Engineering an antibody against an AraC/XylS-type helix-turn-helix protein

The site on this HTH araC/xylS-type domain-containing protein from Adhaeribacter arboris posed a problem of mixed chemistry. Its helices and loops set arginines and an aspartate among hydroxyl groups and nonpolar side chains, so an antibody Fv had to cover greasy surface without leaving polar groups stranded. All structures and binding changes described here were computed, not observed.

Target: MRYHSGDQIREACRRLMITNGQMTMTDLAYHTNMPLRTLERQFTERVGVSPKLFARFKRFHQALALMNYPKPATWTDIALTCGYYDQAHFIKEFKTFSNQSPTTYCPSEFLLYNQMVLYRNFISF

Starting Fv: VH: EVQLQQSGPELVKPGASVKMSCKASGYNFTVYDMHWVKQKPGQGLEWIGYIFPGDGSTKYNEKFKGKATLTSDKSSSTAYMELSSLTSEDSAVYYCARDAIMDYWGQGTLVTVSA VL: DIVMTQSPATLSVTPGDRVSLSCRASQSIDDELHWYRQKSHESPRLLIKYANKLESGIPSRFSGSGSGSDFTLSINSVEPEDVGVYYCQNLYGPPPTFGSGTKLEIK

Computed backbone of the complex, before any changes:
């Protein structure tokens, strides 16, 4: 099997972006014609973070978008829509990526932080 | 609770086509692949292909290119498989299964091709 | 295509026996080997993923081992409800392929 790693990793990123991080690693590996271990290694090498971490960040980004809607969703609604296991899992992941709880979240302060994190740590094509 | 509900059995004549359905519930239909698997009576399992409902992209086993066509409808959370130019070799139970790991399966659709 | 060879074809056992089912791939597939059980008139059910990871809801009497090209499914004390056909599946290279199955039956 020949691998064109640039094209395959770009496809992996696209799939994670359009699913807001909800595509499973098994499906992602199969879509890219790569064994899972090879996908993890090459994705990390080219993107700078694991595909699982990239997916977690995309899921968090979707959660931010839902929190900023004019009609606020409950934490349970956000968790279910974004593919978190439950509200507790969502809150834990939110704190991991934002250093804030969802209750104390400051949109203007976080927007700047989010752009800096994306630019420096998670978006490399 | 994840469920995959397949359409009922089909009795069809050689040369005809059949279209079967797989209705998903209990999860986000658009972010998981839907795989299809063939099982002839008393025989093993053979992978047909998948569809990704998120963008409609498909991949087929070479053996089934031209035989099977996979589609989906996001609004009804339903995947479809159409088999064309049926022969007796197409008589089998056809399963839908979620994800490449196939963690959830439908109950199967029996297709019988008989003159 | 990667050929998956299962043995034995049929295994007749007494409840309480420890059994092992063999699966061999025609080339190395690392740990991309998955096990399913199909009871009579039912669809297959995932038991073990990535050679040795037990799927949620599957009894702990089931275990898997192996890597590369040789894999084993073990049941440490067979129960009557374990009757069925066991399939191994390669997910390493396209297309995914299944073994011919091992039929487990009670004497």
């Amino acid at each position: 099997m020949r691998y064109h790693s640039g094209d395959q990793i770009r496809e992996a990123c696209r799939r994670l972006m359009i699913t807001n991080g909800q595509m499973t690693m098994t499906d992602l590996a199969y879509h890219t014609n790569m064994p899972l271990r090879t996908l993890e290694r090459q994705f990390t090498e080219r993107v700078g973070v694991s595909p699982k971490l990239f997916a977690r960040f995309k899921r968090f980004h979707q959660a931010l978008a839902l929190m900023n809607y004019p009609k606020p969703a409950t934490w349970t609604d956000i968790a279910l829509t974004c593919g978190y296991y439950d509200q507790a899992h969502f809150i834990k992941e939110f704190k991991t990526f934002s250093n804030q709880s969802p209750t104390t979240y400051c949109p203007s302060e976080f927007l700047l932080y989010n752009q800096m994190v994306l630019y420096r740590n998670f978006i490399s094509f | 609770e994840v469920q995959l509900q397949q359409s009922g059995p089909e009795l069809v004549k050689p040369g005809a086509s059949v279209k079967m359905s797989c209705k998903a519930s209990g999860y986000n239909f658009t972010v998981y692949d839907m795989h299809w698997v063939k099982q002839k009576p008393g025989q093993g399992l053979e992978w047909i292909g998948y569809i990704f409902p998120g963008d409609g992209s498909t991949k087929y086993n070479e053996k089934f290119k031209g035989k099977a066509t996979l589609t989906s409808d996001k609004s009804s959370s339903t995947a479809y498989m159409e088999l064309s130019s049926l022969t007796s070799e197409d008589s089998a139970v056809y399963y839908c299964a979620r994800d490449a790991i196939m963690d959830y399966w439908g109950q199967g659709t029996l297709v019988t091709v008989s003159a | 295509d990667i050929v998956m060879t299962q043995s034995p074809a049929t295994l007749s056992v007494t409840p309480g026996d420890r059994v092992s089912l063999s699966c061999r791939a025609s080339q190395s597939i690392d740990d991309e080997l998955h096990w399913y059980r199909q009871k009579s008139h039912e669809s297959p059910r995932l038991l073990i993923k990535y050679a040795n990871k037990l799927e949620s809801g599957i009894p702990s009497r089931f275990s898997g081992s192996g890597s590369g090209s040789d894999f084993t499914l073990s049941i440490n004390s067979v129960e009557p409800e374990d009757v069925g056909v066991y399939y191994c599946q390669n997910l390493y290279g396209p297309p995914p392929t299944f073994g011919s199955g091992t039929k487990l039956e009670i004497k």

Numbering is sequential along each chain. The prefixes H: and L: mark the antibody's heavy and light chains, and unprefixed residues belong to the target. The starting Fv served as the first lead.

Mutant 1. D to P at position H:55 replaced a salt-bridge partner of R14 and R15, and S to K at H:57 a hydrogen-bond partner of R15. Following these mutations, the complex showed severely impaired predicted binding. No reliable binding mode emerged, plausibly because a negative charge beside the arginines had given way to a positive one.

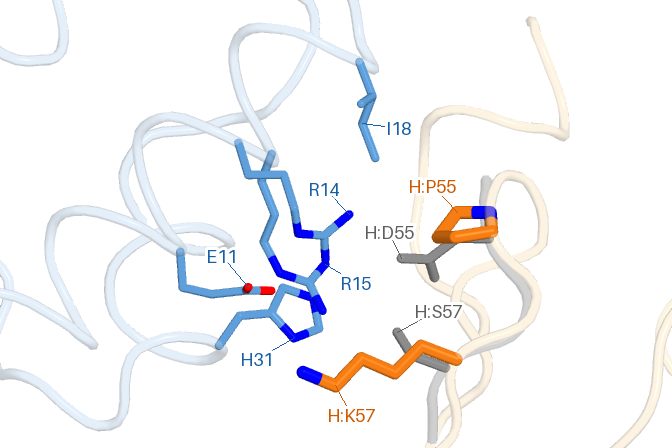
S to K at H:57 and D to P at H:55 near R14 and R15, with old side chains gray, new ones orange and target residues blue. In every panel, a dashed line is a polar contact in that particular model; the text goes by what most predictions agree on, which may be fewer bonds.

Mutant 2. I to R at H:101 altered a residue lying against T26, and E to N at L:32 one hydrogen-bonded to the L36 backbone. The computed verdict was much weaker binding. The antibody could not be placed with confidence. Arginine may have been too long and polar, or asparagine too short to reach the backbone.

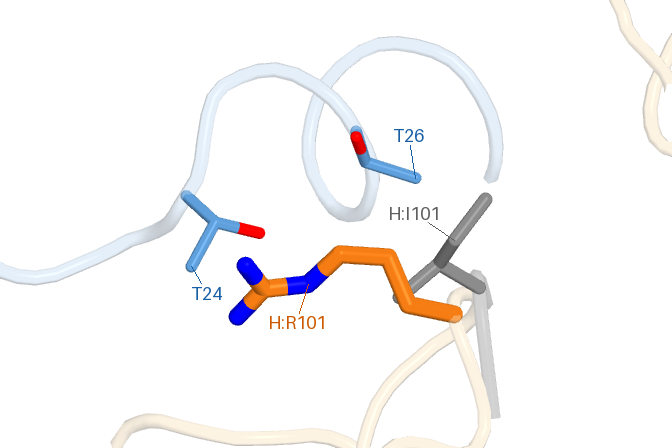
I to R at H:101, with T24 and T26.

Mutant 3. F to Y at H:52 modified a ring touching R15, I18, T19, M23 and H31, while G to L at L:93 replaced a glycine that only grazed M1. Predicted affinity went up, and this became the current lead. The tyrosine left R15 and I18 but hydrogen-bonded to the Q22 backbone, and the leucine covered M34 and P35. Either gain could have outweighed losses elsewhere, including the R14 salt bridge.

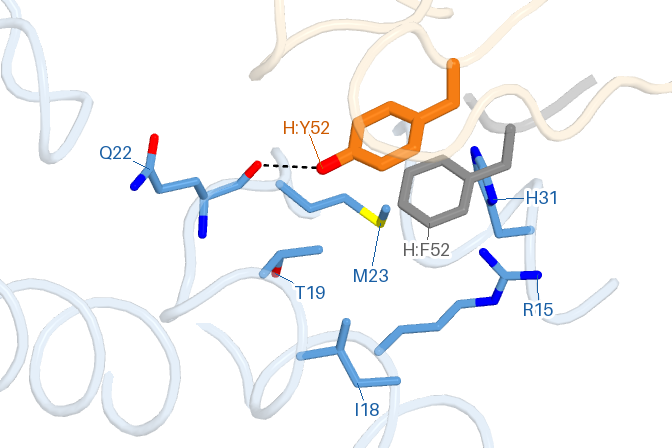
F to Y at H:52, with R15, I18, T19, Q22, M23 and H31.

Mutant 4. H to D at H:35 changed a residue brushing D27 and Y30, and Y to H at H:50 one resting on Y30 and H31. The modelled complex showed greatly impaired binding and had no dependable arrangement. Repulsion from D27 and poorer coverage of Y30 were both possible causes.

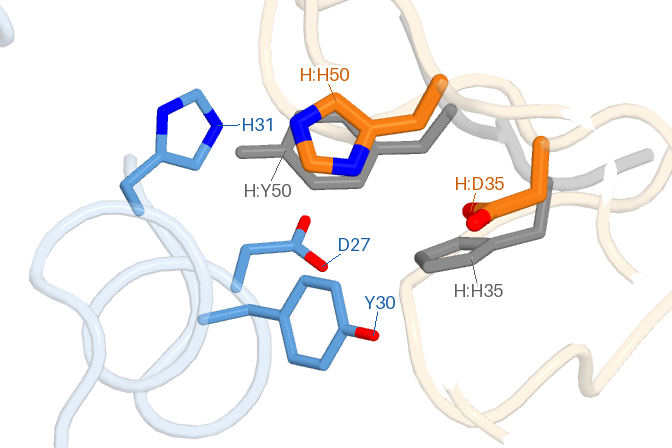
Y to H at H:50 and H to D at H:35, with D27, Y30 and H31.

Mutant 5. D to S at H:33 removed a carboxylate that hydrogen-bonded to H31 but sat near the like-charged D27. A to T at H:100 enlarged a residue touching T26 and Y30. Both positions made backbone hydrogen bonds to D27. Binding was predicted to improve, and both mutations entered the current lead. Each new hydroxyl hydrogen-bonded to D27 while the backbone bonds persisted, suggesting that this aspartate preferred neutral donors to a neighboring acid.

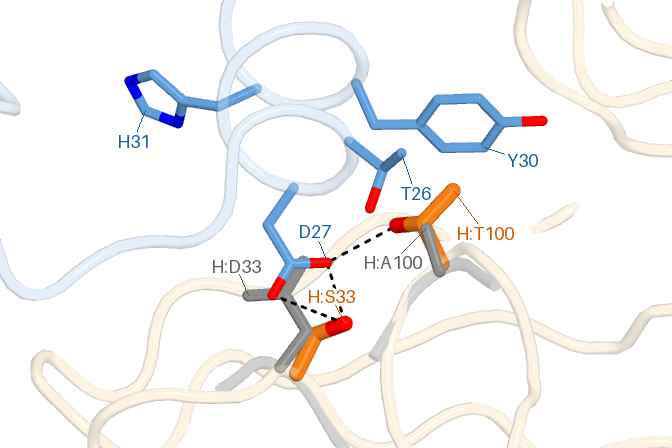
A to T at H:100 and D to S at H:33, with T26, D27, Y30 and H31.

Mutant 6. D to L at H:99 replaced another acid near D27, this one hydrogen-bonded to T24 and T26. P to W at L:96 replaced a proline against Y30. Expected affinity went down sharply, and no credible complex was obtained. Leucine could not satisfy the threonines, and tryptophan may have crowded Y30.

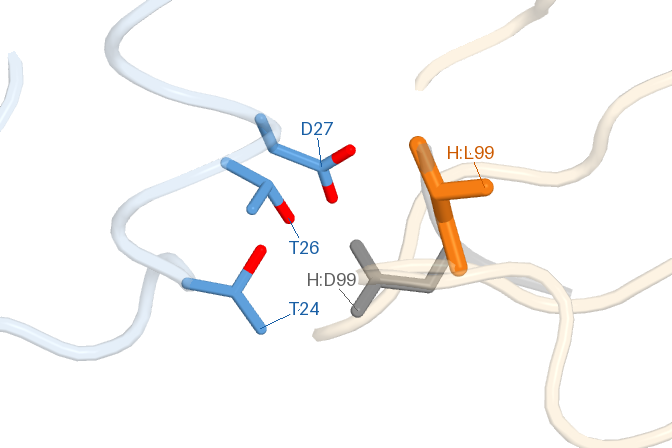
D to L at H:99, overlaid on the earlier design's pose, with T24, T26 and D27.

Mutant 7. S to R at H:33 changed a hydrogen-bond partner of D27, and Y to K at L:50 a ring lying on L36. Predicted binding was badly impaired, with the antibody's placement uncertain. Although arginine complemented D27 in charge, it probably lacked room, and lysine may have suited L36 poorly.

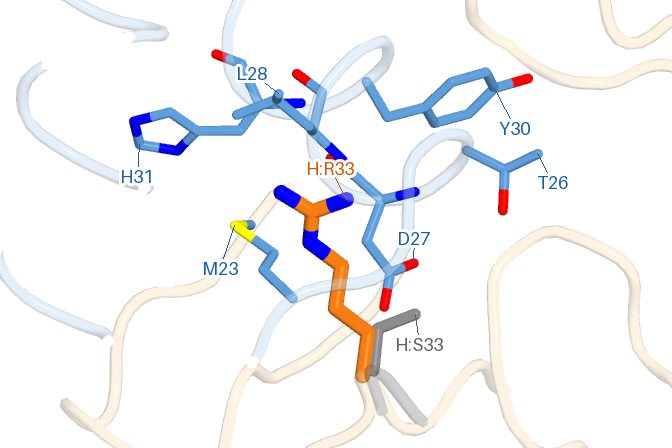
S to R at H:33, overlaid on the earlier design's pose, with T26, D27, Y30 and H31.

Mutant 8. D to M at H:55 removed the acid paired with R15, and P to Y at L:96 the proline touching Y30. The computed verdict was far weaker binding, without a trustworthy docking geometry. As in mutants 1 and 6, the lost salt bridge or the bulk beside Y30 could have been responsible.

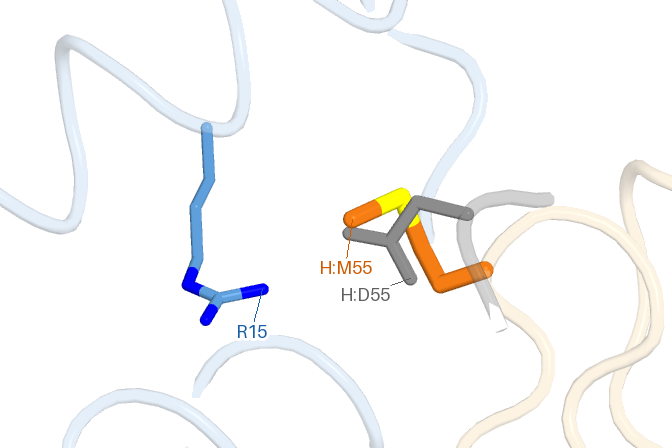
D to M at H:55, with R15.

Mutant 9. Y to I at L:92 changed a residue against P35, and L to K at L:93 one spanning N33, M34 and P35. Under these mutations, predicted affinity went down. Isoleucine still reached P35, but lysine left that patch and merely skimmed Y30, making lost nonpolar packing the likelier explanation.

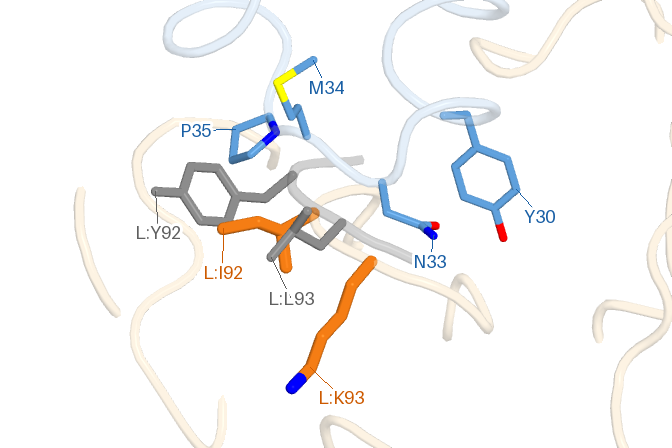
L to K at L:93 and Y to I at L:92, with Y30, N33, M34 and P35.

Mutant 10. Y to H at H:32 altered a ring resting on T24, and G to L at H:54 added a side chain where there had been no lasting contact. The complex showed improved predicted binding and became the current lead. Histidine only brushed T24 and D27, whereas leucine settled against I18. Burying that nonpolar residue probably helped, although the mutations were not tested separately.

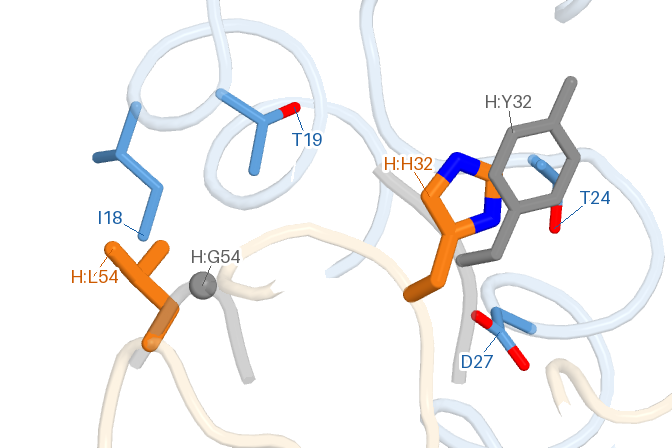
Y to H at H:32 and G to L at H:54, with I18, T19, T24 and D27.

Mutant 11. E to Y at L:32 replaced the glutamate that touched L36 and hydrogen-bonded to its backbone, and P to V at L:94 a proline against Y30. Modelled binding worsened greatly. Yet tyrosine contacted both L36 and R37, bonding to their backbones, and valine still met Y30. Despite some losses elsewhere, including packing on T26, the contacts did not explain so large a decline.

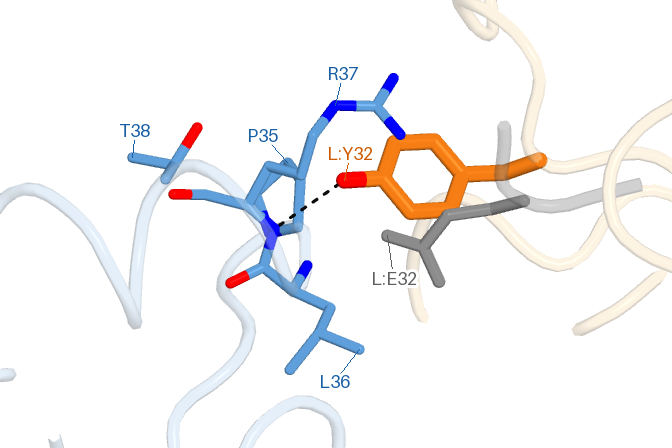
E to Y at L:32, with P35, L36 and R37.

Mutant 12. S to A at H:33 removed a hydroxyl bonded to D27, and L to M at L:93 exchanged the residue covering M34 and P35. Predicted affinity held roughly steady, and the current lead was retained. Alanine kept the backbone bond to D27, while methionine covered the same patch plus N33. Unless the effects cancelled, being small and uncharged mattered more at H:33 than having a hydroxyl.

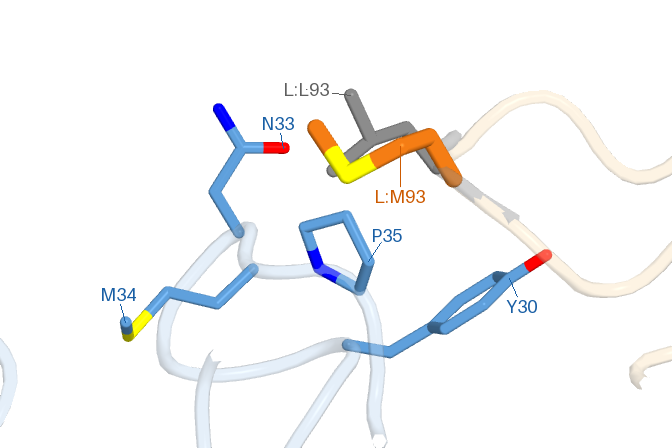
L to M at L:93, with N33, M34 and P35.

Mutant 13. D to G at H:99 removed the partner of T24 and T26, and I to P at H:101 reshaped a residue against T26. The complex showed impaired computed binding. Both replacements made only glancing contact, and H:T100 shifted its backbone hydrogen bond from D27 to T26. Losing the threonine contacts apparently cost more than any relief of repulsion from D27 returned.

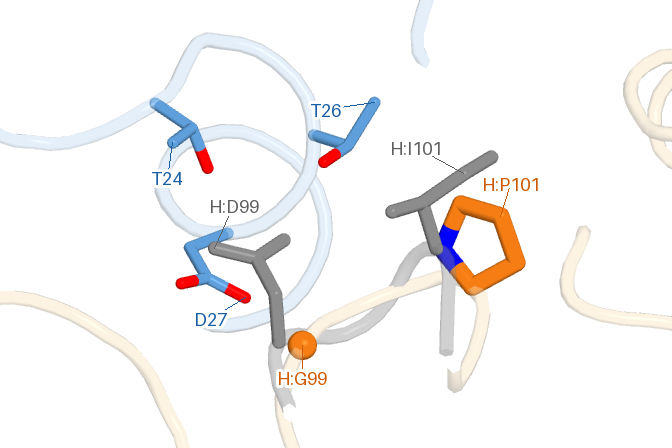
D to G at H:99 and I to P at H:101, with T24, T26 and D27.

Mutant 14. N to R at H:28 changed a hydrogen-bond partner of Q22, and Y to F at L:92 a ring against P35. The predicted verdict was essentially steady binding, so neither was adopted. Arginine kept the Q22 bond and added one to the T81 backbone, without evident benefit. Phenylalanine still touched P35, suggesting that the tyrosine hydroxyl was dispensable.

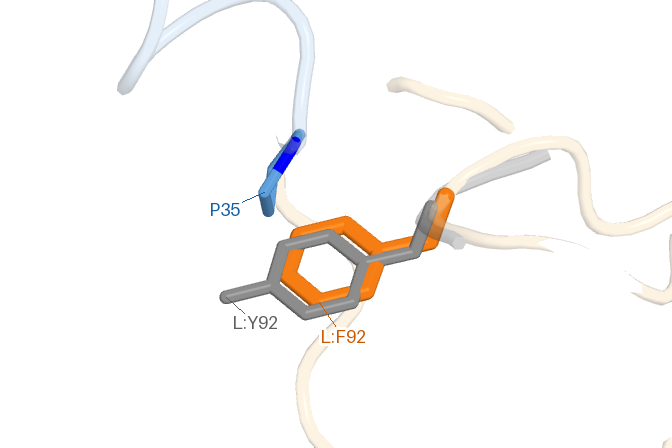
Y to F at L:92, with P35.

Mutant 15. D to E at L:31 lengthened the salt-bridge partner of R37, and E to K at L:32 reversed the charge beside the L36 backbone. Expected affinity went down steeply. Neither new residue maintained contact with the target. Lysine was probably unwelcome near R37, and the longer acid may have been misaligned.

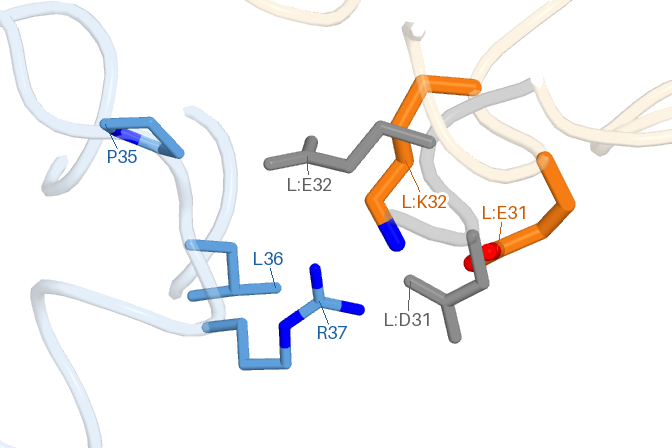
E to K at L:32 and D to E at L:31, with P35, L36 and R37.

The best design overall was mutant 10, which also carried the mutations of mutants 3 and 5. It had a confidently modelled interface and was predicted to bind far better than the starting Fv.

Final Fv: VH: EVQLQQSGPELVKPGASVKMSCKASGYNFTVHSMHWVKQKPGQGLEWIGYIYPLDGSTKYNEKFKGKATLTSDKSSSTAYMELSSLTSEDSAVYYCARDTIMDYWGQGTLVTVSA VL: DIVMTQSPATLSVTPGDRVSLSCRASQSIDDELHWYRQKSHESPRLLIKYANKLESGIPSRFSGSGSGSDFTLSINSVEPEDVGVYYCQNLYLPPPTFGSGTKLEIK

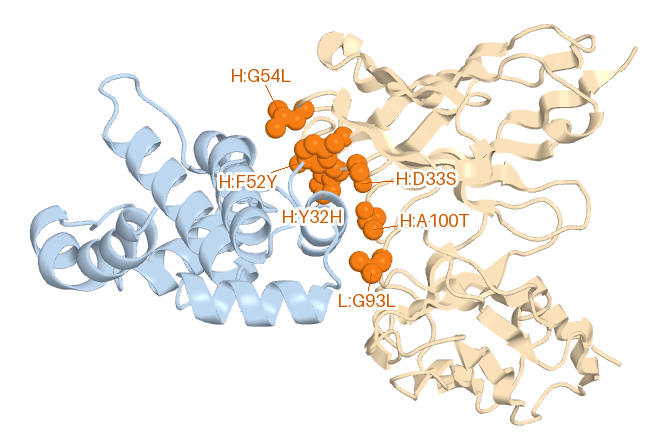
The final complex, with the target pale blue, the antibody pale orange and side chains differing from the start as orange spheres.

Because mutations came in pairs, the preferences of single positions remained inferences. At the polar center, the predictions favored a small neutral residue at H:33 and threonine at H:100 against D27, with H:D99 holding T24 and T26 and H:I101 packing on T26. Around it, they favored nonpolar coverage: leucine at H:54 for I18, leucine or methionine at L:93 for M34 and P35, aromatic rings at H:50, H:52, L:50 and L:92, and compact prolines at L:94 and L:96 against Y30. At the edges, they favored keeping the acids H:D55 for R15, L:D31 for R37 and L:E32 for the L36 backbone. They argued against positive charges near the arginines or on the nonpolar patches, further acids beside D27, and bulky side chains at H:33 or L:96.